# Reshaping a nanobody against a PadR family regulator

The starting design is a nanobody (VHH) that lies across helices and strands of its target, a PadR family transcriptional regulator from Actinomycetota. Every structure and binding effect described here is computed, not measured.

Target: MPTSDRTAQLRKGVLELAILAVLDRDECYSIEIIDRLGEHPALTATPGTVYPLLARLDKAEKVATRWAEAPGGPPRKYYRLTDEGRAALAEGSTAWTALSGAMHHILHLEGTE

Starting design: EVQLVESGGGLVQPGGSLRLSCAASGFTGIPIEDSWVRQAPGKGLEWIGRIRSDGSTKYNPSLQSLVTISRDNSKNTLYLQMNSLRAEDTATYYCARETYDEYSMGTYWGQGTTVTVSS

Modelled complex:
């Protein structure tokens, strides 16, 4: 199915939350974040979409970064959640649960007829 | 070709000051952030600080009073001003730049410039 403007609009609202959830499991560098999002086709995103979100999260102090040496390659910049990031993830998860439940109910009711 | 070239290193006396430069050329992606990182002999990498395209800076808290990062966009050059240098500041100093475009992200490093603080 070709990428549609509607899918992109829906994804825009949740990718930041998805990034926080990815980082809650492990510290990641940018390519790992993109790869983990891509395990779910609906969350597939490009560097042009993901990096601005990471920059916003960093500016808001919801993530922190560190450089780590990588033997045999250039150093990598890893992202991890801060306390503010964990709070944002918890708040976003609660909001998503409420919103997704409501939408599932509404759409299912419209689709049963 | 993408290049970052550090310069301005050398021998400096304790208590002295030094300004390092990092000239960037050949970049086509959207710049996000430029950083300074150092590595003392036999030690790991130590982050010094970064400057973003909007000019905002952030520093390693342990170095914050001793360093200033600035950038001259007309020369595409990043600077690191260091003051009150001590022997423990002896290291190779690297600049790094992050860029992205729609389909790629890149982190690029210079080869470093060596600062030796010694009487």
């Amino acid at each position: 199915m070709p990428t549609s403007d509607r899918t992109a609009q829906l994804r825009k609202g949740v990718l930041e939350l998805a990034i926080l959830a990815v980082l809650d499991r492990d510290e990641c560098y940018s390519i790992e974040i993109i790869d983990r999002l891509g395990e779910h086709p609906a969350l597939t995103a490009t560097p042009g979409t993901v990096y601005p979100l990471l920059a916003r999260l960093d500016k808001a102090e919801k993530v922190a970064t560190r450089w780590a040496e990588a033997p045999g390659g250039p150093p990598r910049k890893y992202y991890r959640l801060t306390d503010e990031g964990r709070a944002a993830l918890a708040e976003g998860s609660t909001a998503w649960t409420a919103l997704s439940g409501a939408m599932h109910h509404i759409l299912h009711l419209e689709g049963t007829e | 070709e993408v290049q970052l070239v550090e310069s301005g290193g050398g021998l400096v006396q304790p208590g002295g000051s030094l300004r390092l430069s990092c000239a960037a050329s050949g970049f086509t992606g959207i710049p996000i952030e430029d950083s300074w990182v150092r590595q003392a002999p036999g030690k790991g990498l130590e982050w010094i600080g970064r400057i973003r395209s909007d000019g905002s800076t952030k520093y390693n808290p342990s170095l914050q009073s001793l360093v200033t990062i600035s950038r001259d966009n007309s020369k595409n050059t990043l600077y690191l001003q260091m003051n009150s240098l001590r022997a423990e500041d002896t290291a190779t100093y690297y600049c790094a730049r992050e860029t992205y475009d729609e389909y790629s992200m890149g982190t690029y490093w210079g080869q470093g410039t060596t600062v030796t603080v010694s009487s």

Numbering runs sequentially along each chain, without an antibody scheme. The binder's CDR3 loop covers target T46, P47, G48, Y51 and P52, where a loop leads into a helix. Binder E33 and E98 form salt bridges with target K77, and binder R52 pairs with target D58. Framework residues V37, W47 and W109 gather around target W67.

Each variant is built on and compared with the template, the best design so far.

## 1. M105->T

Problem: Binder M105, in CDR3, rests against target S30, I34, P47 and Y51. What does M105->T do?

Solution: The predicted effect is neutral. The shorter threonine keeps target P47 and Y51 but no longer reaches S30 or I34, which suggests that those outer contacts add little here. The template keeps methionine.

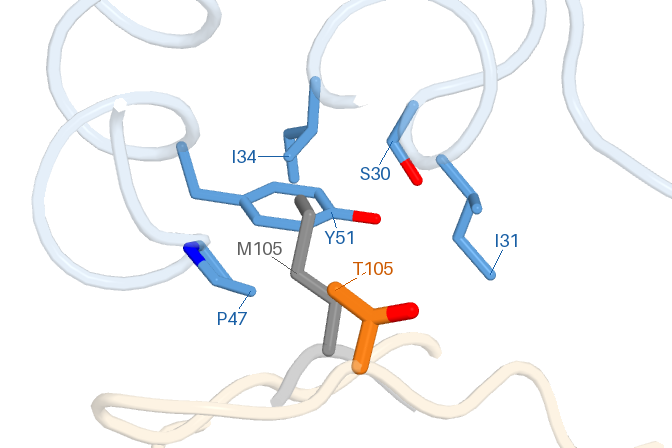
Binder M105->T, with the old side chain gray, the new one orange, and target S30, I31, I34, P47 and Y51 blue. Only one of the repeated predictions is pictured each time, with dashes for its possible hydrogen bonds; the text goes by what most predictions agree on, which may be fewer bonds.

## 2. R52->S + Y103->R

Problem: How does R52->S + Y103->R fare, removing an arginine from CDR2 and adding one to CDR3?

Solution: This variant is predicted to bind more weakly. In the template, binder R52 pairs with target D58 and hydrogen-bonds to the backbone of target A55, while binder Y103 leans on target T46. The variant cannot be placed reliably, and neither substitution can be blamed alone. Both are dropped.

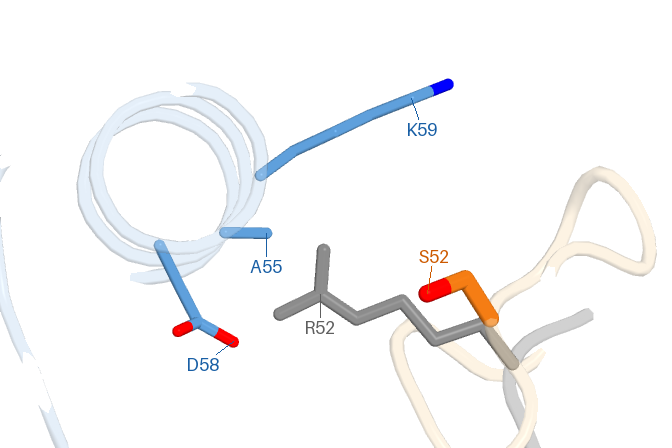
Binder R52->S beside target A55, D58 and K59.

## 3. E33->D

Problem: What follows from E33->D, which shortens an acidic side chain in CDR1?

Solution: The calculation shows essentially no change. Aspartate retains the salt bridge to target K77 and no longer sits near the like charge of target D58. Any relief from repulsion apparently counts for little, and the template stands.

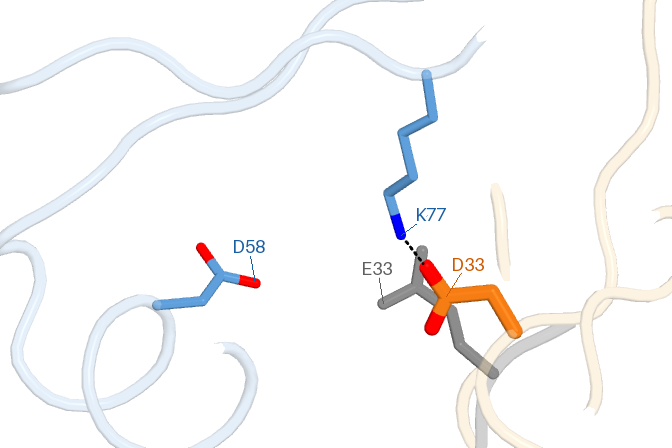
Binder E33->D with target D58 and K77.

## 4. I32->M

Problem: Binder I32, in CDR1, touches target Y51. Does I32->M help or hurt?

Solution: It is expected to help. Methionine holds the contact with target Y51 and extends to A55, a turn further along the helix. Its longer, flexible side chain probably covers this nonpolar patch better than branched isoleucine. M32 enters the template.

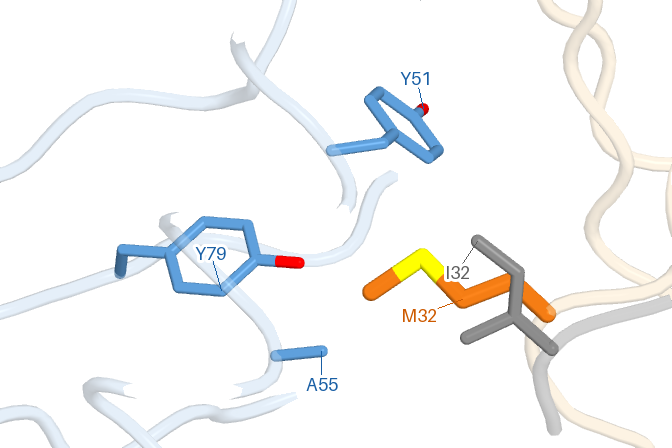
Binder I32->M near target Y51, A55 and Y79.

## 5. R52->E + D54->N

Problem: In CDR2, R52->E + D54->N reverses one charge and removes another. What is the result?

Solution: The result is a large predicted loss. The template pairs binder R52 with target D58 and binder D54 with target K59. Neither new side chain can make the same salt bridge, and glutamate may repel target D58. This remains an inference, since the variant has no dependable model and the substitutions come together. Neither is kept.

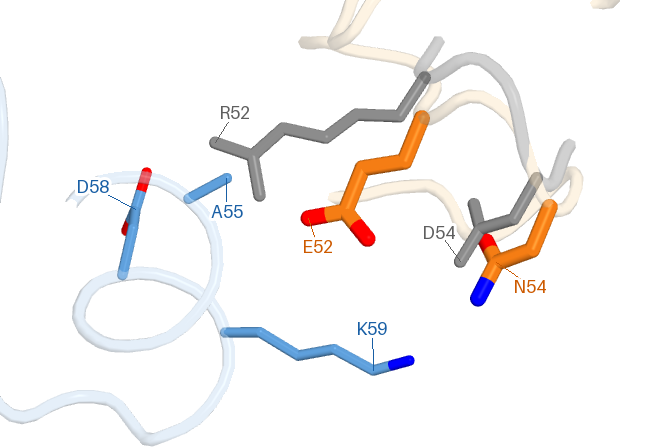
Binder R52->E + D54->N with target A55, D58 and K59.

## 6. E98->D

Problem: Binder E98, in CDR3, pairs with target K77. How does the shorter acid of E98->D compare?

Solution: It is disfavored by the calculation. The salt bridge survives, and contacts even appear between binder V37 and target W67, and between binder M105 and target S30 and I34. The contacts therefore do not explain the loss. E98 stays.

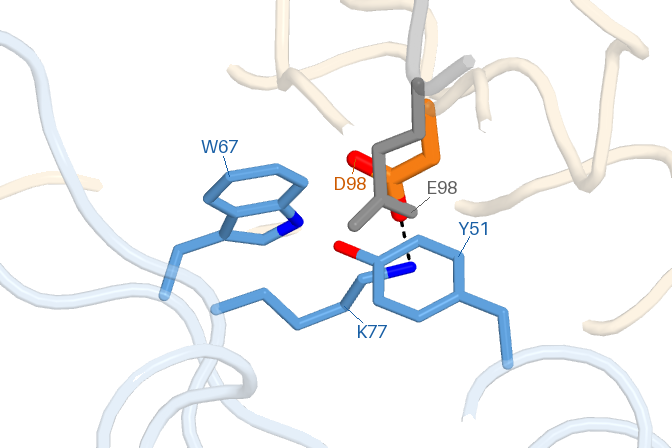
Binder E98->D among target Y51, W67 and K77.

## 7. M105->T

Problem: With M32 in the template, what does M105->T do in CDR3?

Solution: Here the predicted effect is positive. Methionine touches target I31 and Y51 in this template, whereas threonine touches target P47 and Y51. Elsewhere, binder M32 gains contact with target L54, and binder E33 settles against target K77. Since the same substitution is neutral in variant 1, the smaller residue may allow a closer fit that depends on M32. T105 is carried forward.

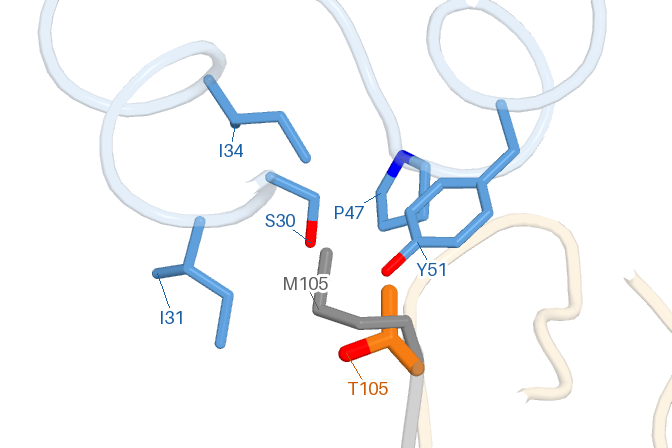
Binder M105->T alongside target S30, I31, I34, P47 and Y51.

## 8. T105->F

Problem: What happens when T105->F puts an aromatic ring at the same CDR3 position?

Solution: Binding is predicted to weaken. Phenylalanine adds target I31 to the contacts with P47 and Y51, but binder M32 loses target L54 and binder E33 no longer presses against target K77. Extra bulk seems to cost fit elsewhere, so threonine remains.

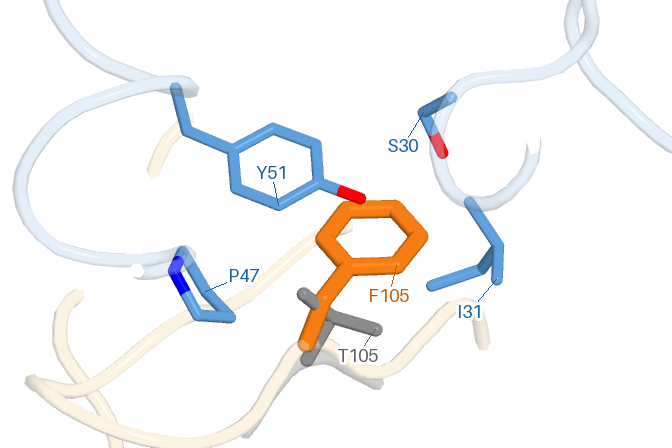
Binder T105->F with target S30, I31, P47 and Y51.

## 9. T105->R

Problem: How does this position respond to the positive charge of T105->R?

Solution: The predicted effect is strongly negative. Threonine sits against target P47 and Y51, while the arginine variant finds no convincing placement. A long, charged side chain is plausibly a poor match for these uncharged rings. The template is unchanged.

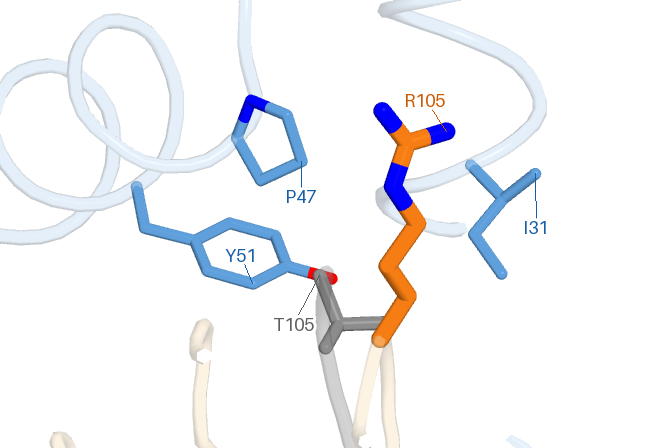
Binder T105->R near target I31, P47 and Y51.

## 10. S104->Y

Problem: Binder S104, in CDR3, only grazes target P47. What does the larger side chain of S104->Y bring?

Solution: It brings a large predicted loss, and the modelled complex becomes uncertain. Light contact need not mean spare room: tyrosine may crowd the target or alter the loop's shape. Serine is retained.

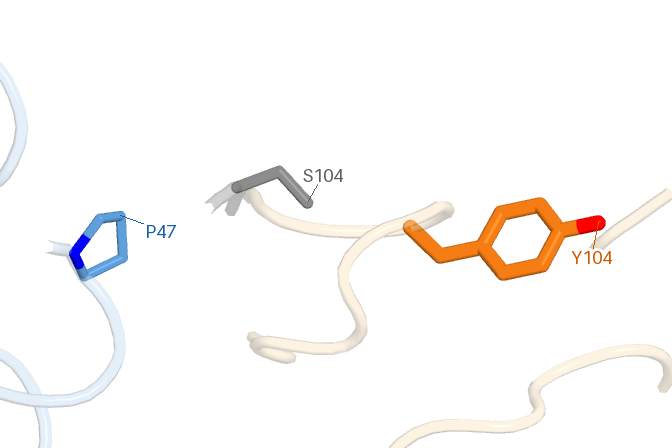
Binder S104->Y beside target P47, with the variant overlaid on the template's pose.

## 11. E98->L

Problem: What is the effect of E98->L, which trades a CDR3 acid for a hydrophobic residue?

Solution: The variant is predicted to bind far more weakly. Glutamate lies against target Y51, hydrogen-bonds to it and forms a salt bridge with target K77. Leucine can supply neither polar interaction, a likely cause, although no trustworthy structure emerges. Together with variant 6, this suggests that both charge and reach matter. E98 stays.

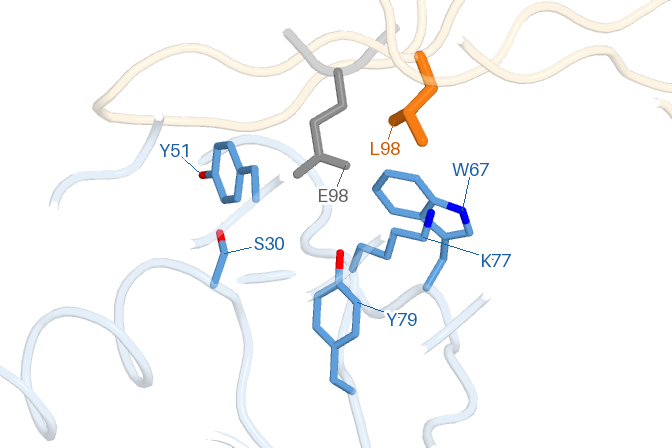
Binder E98->L among target S30, Y51, W67, K77 and Y79.

## 12. Y100->N

Problem: How does Y100->N fare, placing a smaller polar side chain in CDR3?

Solution: It is strongly disfavored by the calculation. Tyrosine spreads over target P47, G48, Y51 and P52, where glycine and prolines offer a surface suited to a broad ring. Asparagine probably cannot cover it, though the variant's own contacts are uncertain. The template keeps Y100.

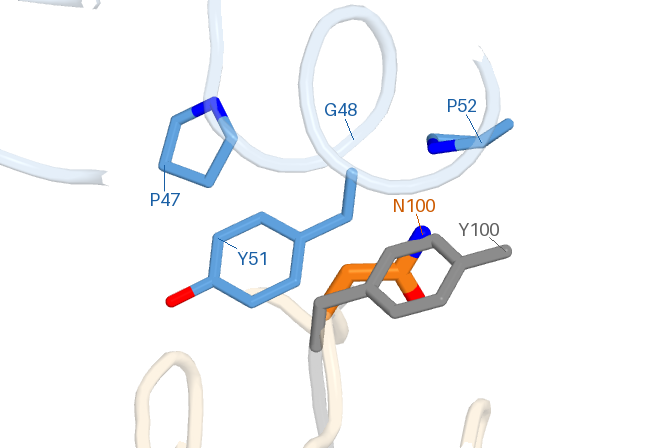
Binder Y100->N with target P47, G48, Y51 and P52.

## 13. P31->I + T107->I

Problem: What comes of P31->I + T107->I, which adds isoleucines to CDR1 and CDR3?

Solution: The pair is expected to hurt badly. Binder position 31 has no lasting target contact before or after, and position 107 touches target W67 either way. However, the backbone hydrogen bond between binder E102 and target G48 disappears, hinting that CDR3 shifts. This variant cannot show which substitution is responsible, and both are set aside.

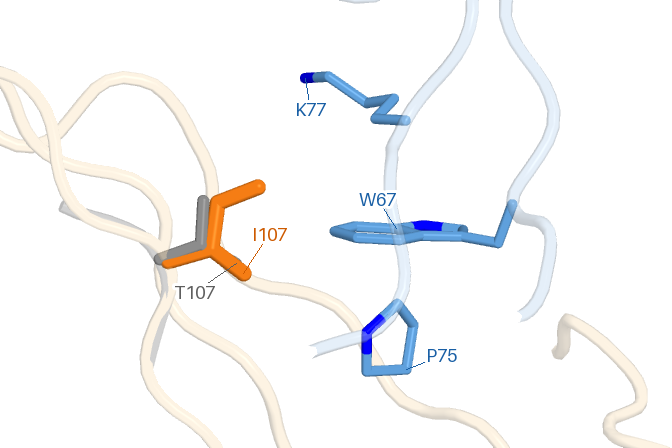
Binder T107->I near target W67, P75 and K77.

## 14. E102->M

Problem: Binder E102, in CDR3, lies beside target T46. What does E102->M change?

Solution: The predicted effect is negative. The binder's backbone still hydrogen-bonds to target T46 and G48, but the side-chain hydrogen bond to T46 is gone. Methionine is a poor partner for a hydroxyl group, which probably accounts for the loss. Glutamate is kept.

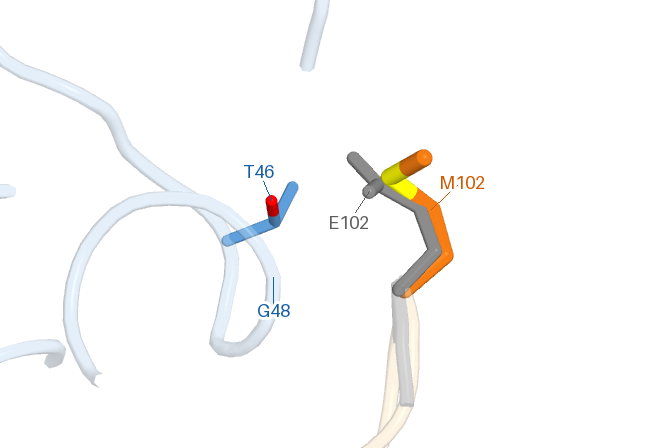
Binder E102->M beside target T46 and G48.

## 15. P31->I + R52->S

Problem: How do the CDR1 and CDR2 substitutions P31->I + R52->S behave together?

Solution: The variant is predicted to bind more tightly and becomes the template. Binder position 31 still makes no persistent target contact, and neither does the new S52. Removing arginine sacrifices a salt bridge with target D58 but also takes a positive charge away from target K77. That relief, or a change in CDR1 shape without proline, could explain the gain, but neither is isolated. In hindsight, suspicion falls on Y103->R in variant 2 and T107->I in variant 13, though the backgrounds differ.

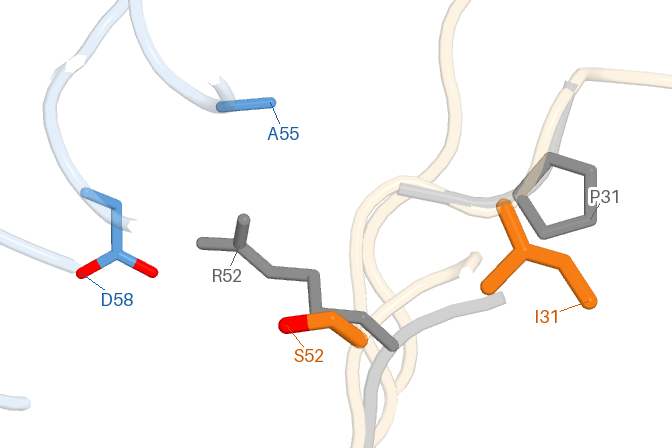
Binder P31->I + R52->S with target A55 and D58.

## 16. Y100->N

Problem: With binder I31 and S52 in place, what does Y100->N do in CDR3?

Solution: It again produces a large predicted loss. Tyrosine still covers target P47, G48, Y51 and P52, and the asparagine variant cannot be positioned with confidence. The same result on both templates supports the inference that the ring matters. Y100 remains.

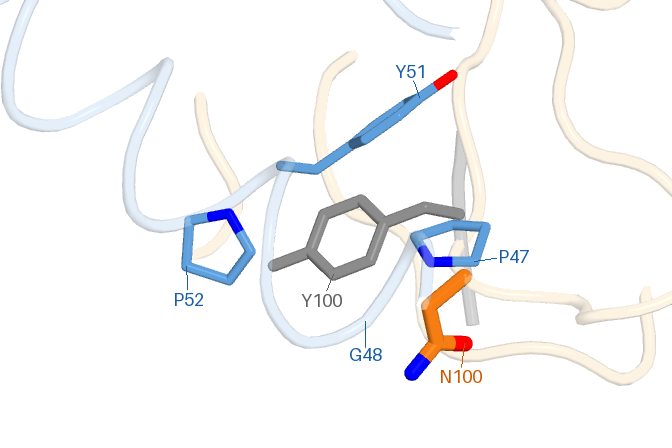
Binder Y100->N beside target P47, G48, Y51 and P52.

## The final design and what the target wants

The best design overall is variant 15, which carries P31->I + I32->M + R52->S + M105->T. It is predicted to bind far more tightly than the starting design, with moderate confidence in the modelled interface.

Final design: EVQLVESGGGLVQPGGSLRLSCAASGFTGIIMEDSWVRQAPGKGLEWIGRISSDGSTKYNPSLQSLVTISRDNSKNTLYLQMNSLRAEDTATYYCARETYDEYSTGTYWGQGTTVTVSS

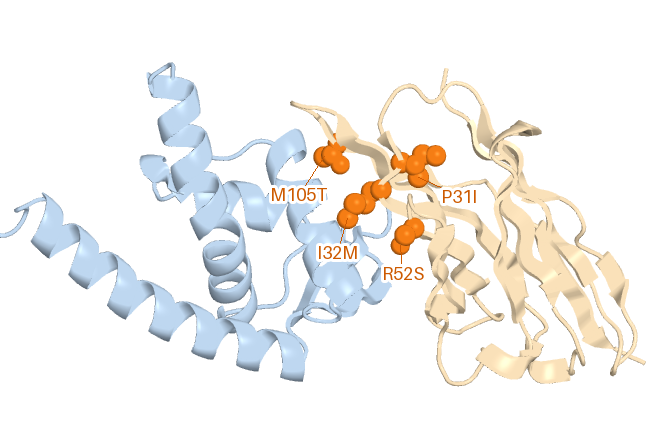
The whole final complex, with the target pale blue, the binder pale orange, and side chains that differ from the start as orange spheres.

The predictions favor a binder built around target Y51 and its helix. That means a broad ring at binder Y100, a flexible hydrophobic side chain at M32 reaching target L54 and A55, and, alongside M32, a compact threonine at 105. They also favor glutamate at binder 98, linking target Y51 and K77, and at binder 102, where the side chain bonds to target T46 and the backbone to target T46 and G48.

Binder V37, W47 and W109 surround target W67, while binder R50 and D54 pair with target D58 and K59, although none is varied alone. Either acid serves at binder 33 opposite target K77, and binder I31 and S52 are favored as a pair.

The calculations argue against bulky residues at binder 104 and 105, a shorter acid or leucine at 98, asparagine at 100 and methionine at 102. They also disfavor the combinations containing R52->E + D54->N, Y103->R or T107->I, where individual effects remain unresolved.